# Shaping a minibinder for a TfoX domain protein

The target is a TfoX N-terminal domain-containing protein from Burkholderiales.

Target sequence: MPARPLSDEALHLIAAVRDALGERLSAQVEVEERTLFGCHAFMVDGKLCLGVKGEELLVRLPPQQHDATAETPGVRELDPRGGMAGYFWLEPAAYATRAQWEHWIDTALAFNPLAKASPRRAKAATSRSKGTRS

Starting minibinder: NQRMSPAEIFEEMRRLFELIVALGDEELMREFREMPEEEDIELKEVRIEILREEIEEIRRRRAQ

Every structure and binding outcome here is a computer prediction, not a measurement.

## The surface around target F37

What happens when the binder takes R30T in helix 2 and E39T in the following loop? Predicted binding is essentially unchanged, and the start remains the running best. Binder R30 only grazes target M1, while E39 and both threonines have no steady partner, so there is probably little to lose. Elsewhere, binder E31 gains hydrogen bonds to the backbone of target F37 and G38, and binder I50 leaves target K53.

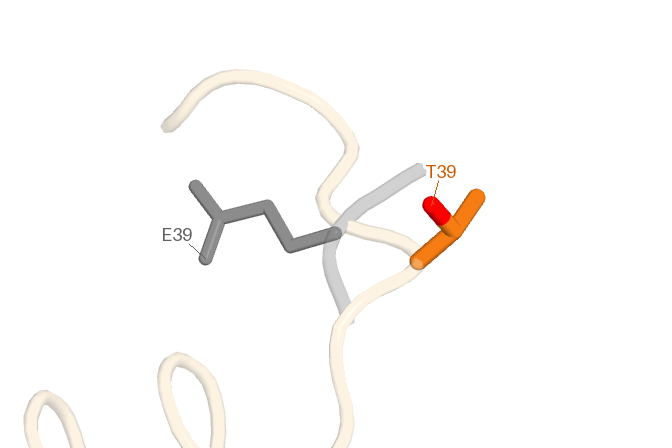
E39T, with the old binder laid onto the new pose, the old side chain gray and the new orange; target residues, blue in close-ups, are too distant to appear. The close-ups each come from a single predicted structure, whose polar contacts are dashed; the text follows the consensus of the predictions, so the two can differ.

How does the design respond to E31L in helix 2, with R47Y and I50F in helix 3? It underperforms badly in silico. In the running best, all three positions touch target F37, and binder I50 also nestles among target L36, C39, K53 and W89. Two new rings may crowd this surface, but the variant cannot be placed reliably, so its contacts are unknown.

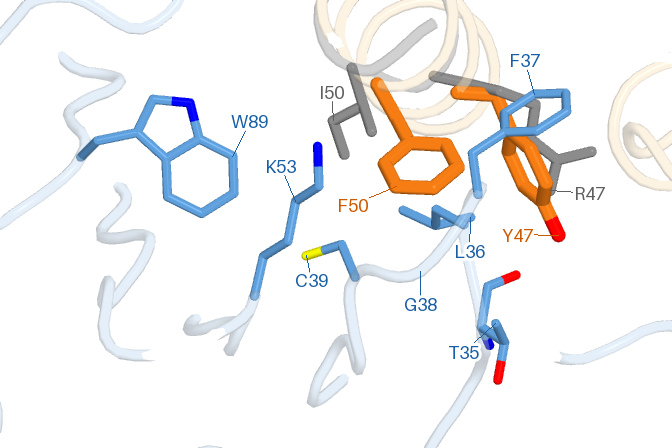
I50F and R47Y overlaid on the earlier pose, near target L36, F37, C39 and W89.

What about E42Q, V46M and R47M, early in helix 3? By the model, this variant is far less likely to bind, and its position is uncertain. Glutamine removes the charge behind binder E42's salt bridge to target R60. Binder V46 fits against target L48, L78 and Y87, where a longer methionine may lack room, and binder R47 lies along target L36 and F37. Any of the three edits could be responsible.

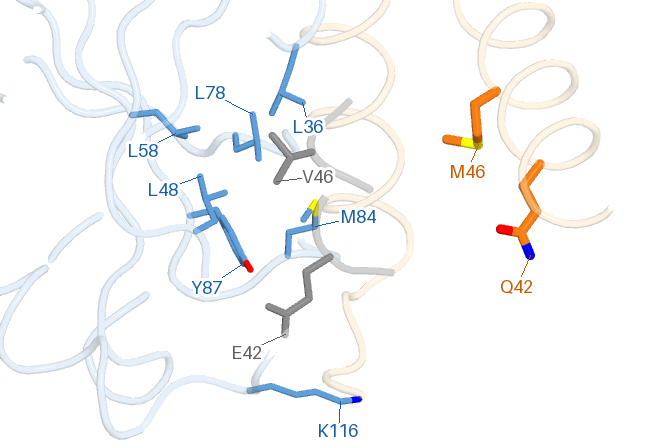
V46M and E42Q overlaid on the earlier pose, near target L48, L78 and Y87.

Suppose the middle of helix 3 takes E49W, I50H and L51M? Predicted binding is sharply reduced, with no dependable arrangement of the complex. Histidine puts a polar ring where binder I50 meets the largely nonpolar group of target L36, F37, C39 and W89, a plausible mismatch. However, the trial also alters binder E49, beside target L78 and D79, and binder L51, against target F37.

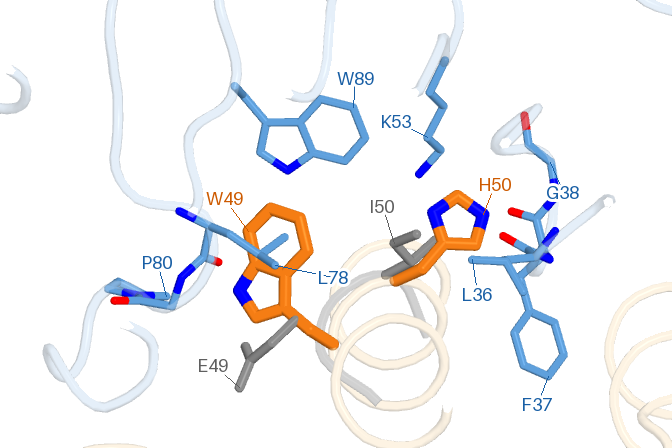
I50H and E49W overlaid on the earlier pose, near target L36, F37, L78 and W89.

## The binder's loops and the flanks of helix 3

Where do D40N, in the loop before helix 3, and L51F lead? They are predicted to destabilize the complex. Binder D40 hydrogen bonds to target S118, whereas the neutral asparagine finds no lasting partner. Binder F51 still meets target F37, but binder F32 and R47 lose their hold on it, suggesting that the larger ring displaces its neighbors.

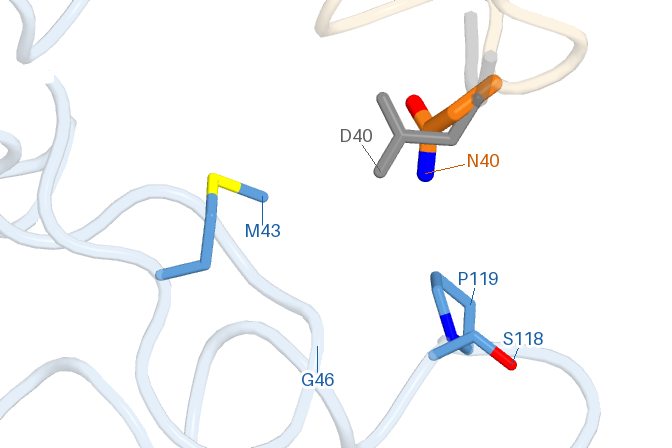
D40N with target M43, G46, S118 and P119.

What follows from D25Y, in the loop before helix 2, and E45K in helix 3? Predicted binding is improved, and both edits enter the running best. The contacts do not explain why: position 25 stays clear of the target, lysine rests against target M84 as glutamate does, and binder E42 loses its salt bridge to target R60.

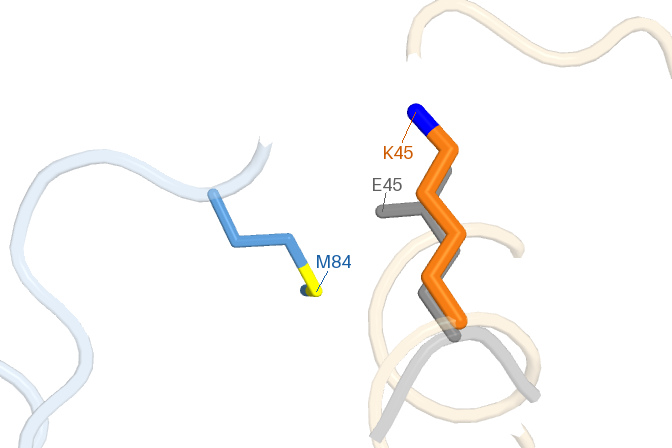
E45K beside target M84.

And if the loop takes E39V while helix 3 takes E54F? The pair is predicted to destabilize the complex severely, leaving the binder's placement unresolved. Binder E39 only skims target R120 and K123, but binder E54 forms salt bridges with target R4 and K53. Phenylalanine cannot answer those positive charges, which seems the likelier cost.

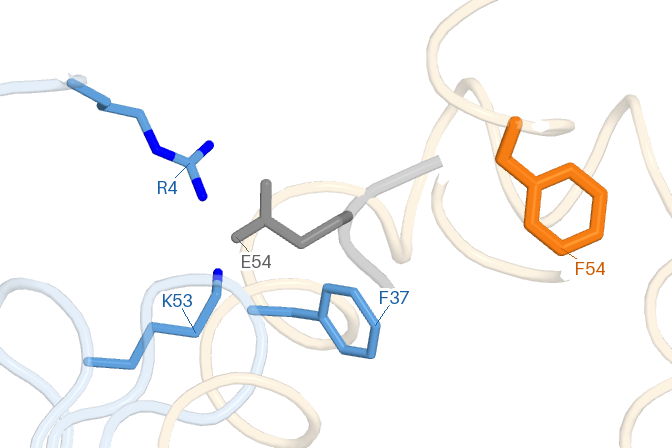
E54F overlaid on the earlier pose, with target R4, F37 and K53.

How do D40L in the loop and V46M in helix 3 fare together? They greatly underperform the running best in silico, and no trustworthy pose emerges. Binder D40 now makes only glancing contact with target G46 and S118, while binder V46 remains seated against target L48, L78 and Y87. A second setback involving V46M suggests that this site prefers a compact side chain, although neither trial isolates it.

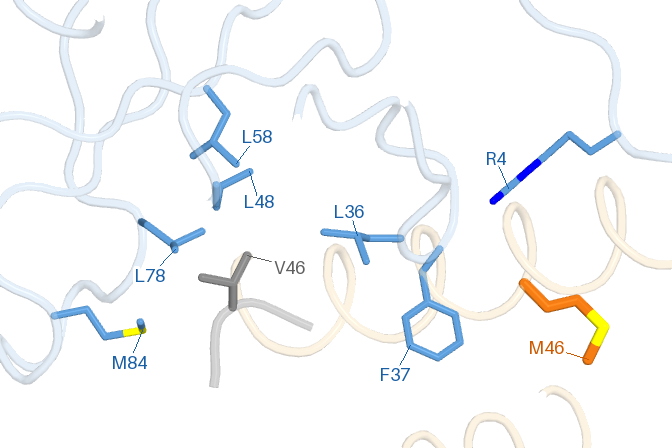
V46M overlaid on the earlier pose, near target L48, L58, L78 and M84.

## Helix 3 from target L78 to target R4

What comes of E49F, L50 replacing isoleucine (I50L), and E53R, all in helix 3? They are predicted to stabilize the complex, and all three are carried forward. Binder F49 keeps the contacts with target L78 and D79, adds target M84, and removes a negative charge from beside that aspartate. Binder L50 retains target L36, C39 and W89 while giving up target F37 and K53.

At binder position 53, the reversed charge swaps partners. Glutamate pairs with target R76 but sits near the like-charged target E56; arginine pairs with that E56, lies against target K53 and W89, and faces a like charge in target R76. The whole pose also shifts, so the better chemical match at position 49 is only one possible source of the gain.

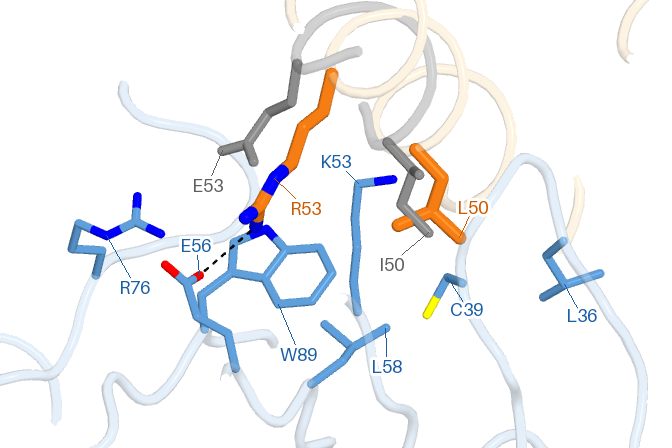
I50L and E53R with target L36, C39, E56, R76 and W89.

What do Q2R, near the binder's N terminus, and I58L, late in helix 3, do? The variant outperforms in silico and becomes the running best. Binder Q2 brushes target G83, and arginine extends that light touch to target R81 and G82. Binder L58 just reaches target R4, which isoleucine does not. Binder E54 and E57 also gain salt bridges to target R4, so the benefit may be indirect.

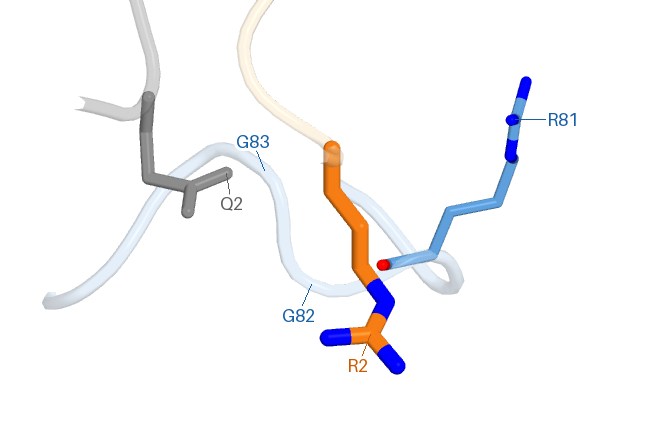
Q2R near target R81, G82 and G83, with the old binder laid onto the new pose.

How does helix 3 take R47G and E54D? Predicted binding is greatly reduced. Binder R47 leans on target F37, despite the like charge of target R34 nearby, whereas glycine scarcely reaches the surface and tends to loosen helices. Binder D54 keeps the salt bridges to target R4 and K53 but lacks glutamate's contact with target F37, and binder E57 loses its own bridges. Thinner coverage of target F37 may contribute.

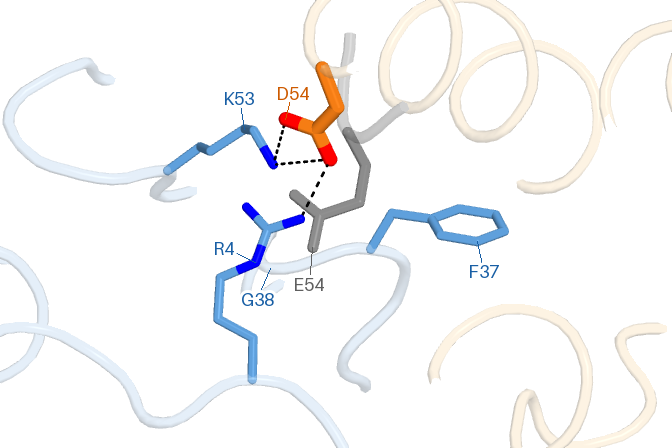
E54D with target R4, F37, G38 and K53.

What if E54D comes with E39D in the loop and V46A in helix 3? The model makes this design much less likely to bind. Alanine only grazes target L78 and M84, where valine fits snugly against target L48, L78 and Y87, so it probably leaves a gap. Binder D54 again keeps its salt bridges and loses target F37, while binder D39 gains only a faint contact with target R120.

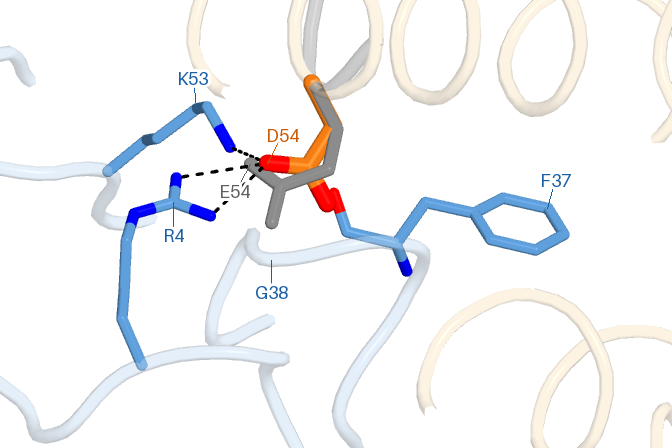
E54D beside target R4, F37, G38 and K53.

## The binder's two ends

What is the effect of N1H at the N terminus with R61E near the end of helix 3? Predicted binding stays about level, and neither edit is kept. Histidine gains a contact with target G82, and glutamate turns a like-charge encounter with target R4 into a salt bridge. Both look favorable, so the contacts do not explain the flat result; exposed contacts at chain ends may simply be worth little.

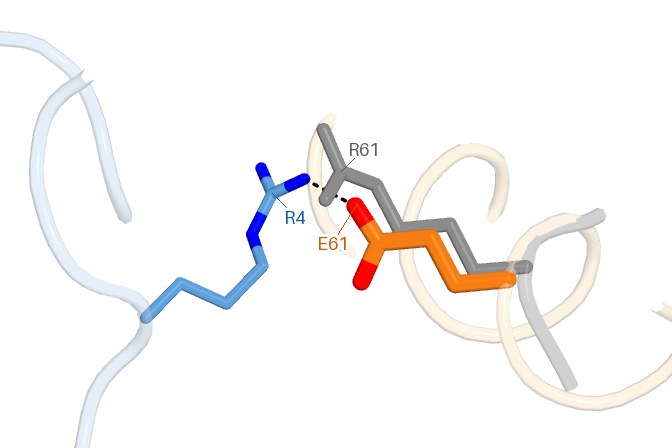
R61E beside target R4.

And when R61E is paired with E56P, also in helix 3? The variant underperforms by a wide margin in silico, with no credible placement. Binder E56 has no steady target partner, but proline lacks the backbone hydrogen that a helix needs. Since R61E is tolerated alongside N1H, the likelier cause is a distorted helix between binder E54 and E57, which both pair with target R4 and K53.

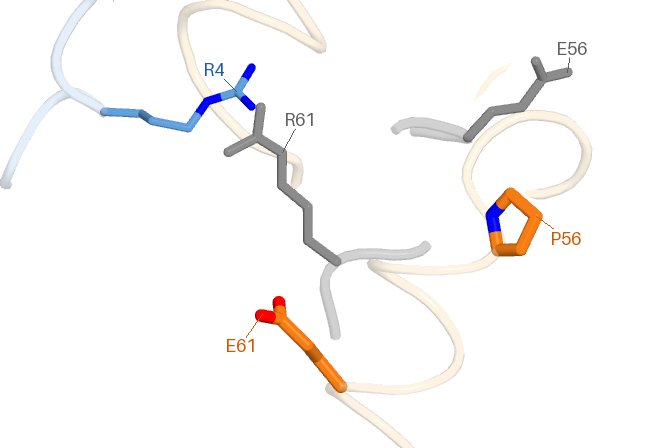
R61E and E56P overlaid on the earlier pose, with target R4.

Where do L51N and R61F, in the same helix, leave the design? Far less likely to bind, according to the model, which cannot settle on a pose. Binder L51 offers target F37 a nonpolar surface that asparagine would replace poorly. Phenylalanine at binder position 61 removes a like charge near target R4, but its own effect cannot be separated.

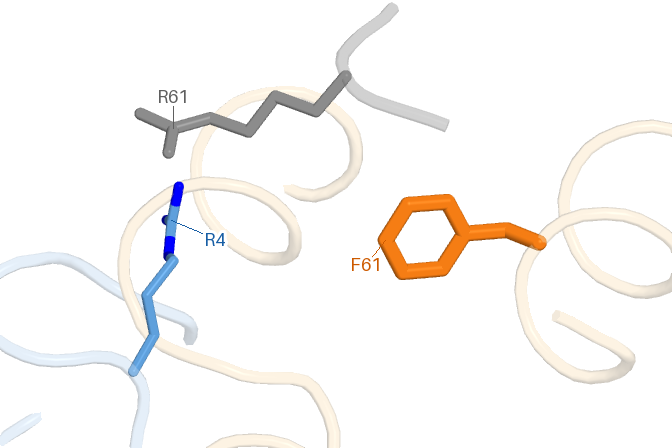
R61F overlaid on the earlier pose, with target R4.

## The patches at target F37 and M84

How does the loop edit E39D combine with R47G and F49N in helix 3? Predicted binding is reduced. Binder position 39 stays unengaged, and glycine again gives up close contact with target F37. Binder N49 still meets target L78 and D79 but misses target M84, which phenylalanine reaches. Lost nonpolar contact at either patch could account for the decline.

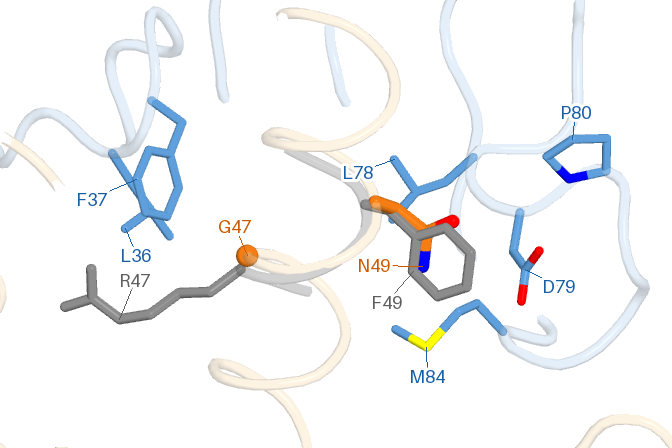
F49N and R47G with target L36, F37, L78, D79 and M84.

What about L28I in helix 2 and E39Y in the loop? They are predicted to destabilize the complex heavily, and the binder's position becomes uncertain. Binder L28 only skims target F37 and binder E39 has no regular partner, so the contacts offer little explanation. Isoleucine's branching near the backbone might disturb the binder's own packing, or tyrosine might rearrange the loop.

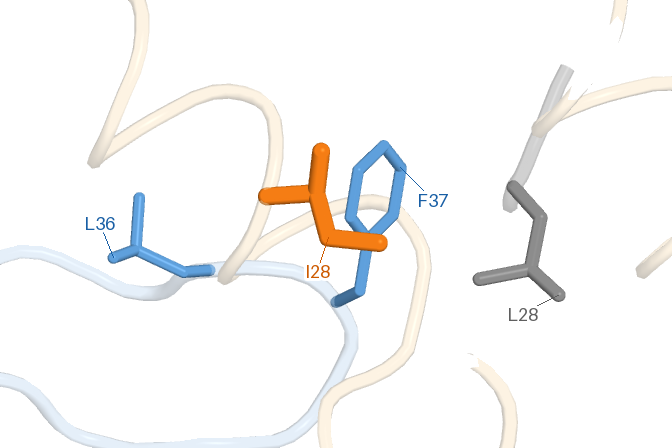
L28I overlaid on the earlier pose, with target L36 and F37.

Suppose F49N comes with E31T in helix 2 and M35F in the loop? In silico, the variant underperforms markedly. Binder E31 touches target L36 and F37 and hydrogen bonds to the latter's backbone; the shorter threonine keeps only the packing against F37. Binder M35 also meets target F37, but phenylalanine there holds no contact, and binder N49 again misses target M84. These losses may add up.

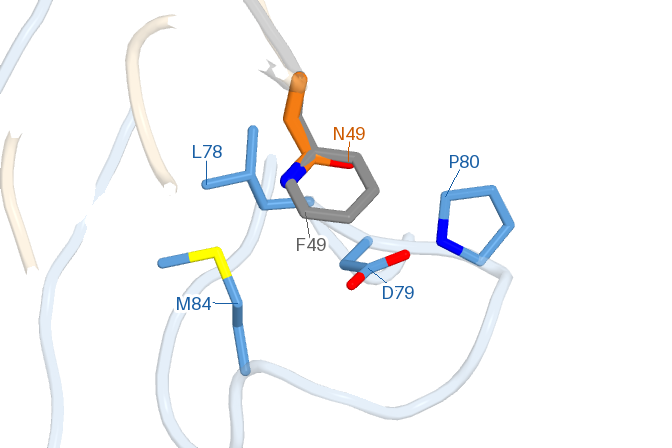
F49N with target L78, D79, P80 and M84.

What results from R47V and E54Y in helix 3? Predicted binding is steeply reduced, and the new contacts cannot be read reliably. Both original side chains lie against target F37. Valine is shorter than arginine and less suited to a helix, while tyrosine cannot replace binder E54's salt bridges to target R4 and K53, so either edit could matter.

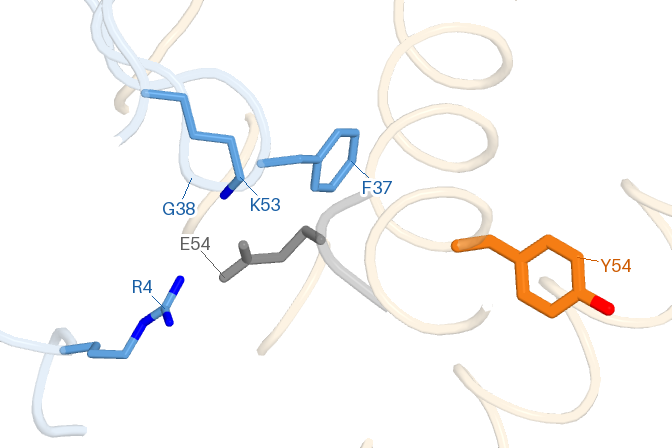
E54Y overlaid on the earlier pose, with target R4, F37, G38 and K53.

## The whole interface

The overall best design carries Q2R, D25Y, E45K, E49F, I50L, E53R and I58L. It far outperforms the start in silico, and its interface is predicted with confidence.

Final sequence: NRRMSPAEIFEEMRRLFELIVALGYEELMREFREMPEEEDIELKKVRIFLLRREIEELRRRRAQ

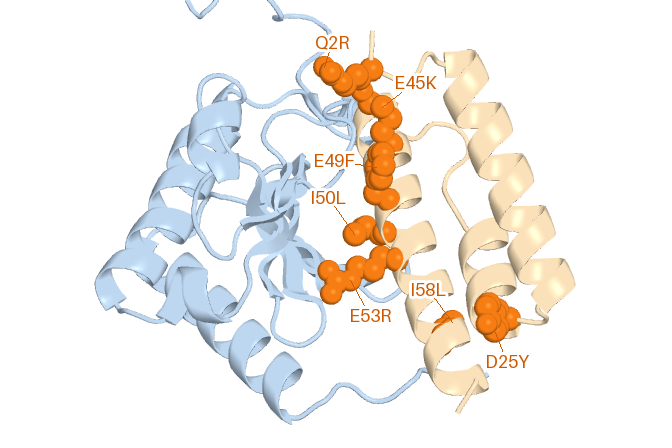
The final complex, with the target pale blue, the binder pale orange and side chains that differ from the start as orange spheres.

What, then, does this target want? Every trial combines edits, so the preferences at single positions are inferences. The predictions favor a helix 3 with a closely fitted nonpolar center: a compact valine at binder position 46 against target L48, L78 and Y87, phenylalanine at 49 reaching target M84, and an aliphatic residue such as leucine at 50 against target L36, C39 and W89. They also favor enclosing target F37 with binder E31, F32, M35, R47, L51 and E54, using the long stems of charged side chains as well as hydrophobic ones.

Around that center, the predictions favor binder glutamates at 54 and 57 facing target R4 and K53, and accommodate binder R53 paired with target E56. Binder D40 lies against target S118, and binder E42 hydrogen bonds to target Y87.

The predictions disfavor designs that enlarge or shrink binder V46, put a ring at 50, shorten R47, replace D40 or L51, shorten or neutralize E54, or bring glycine or proline into helix 3.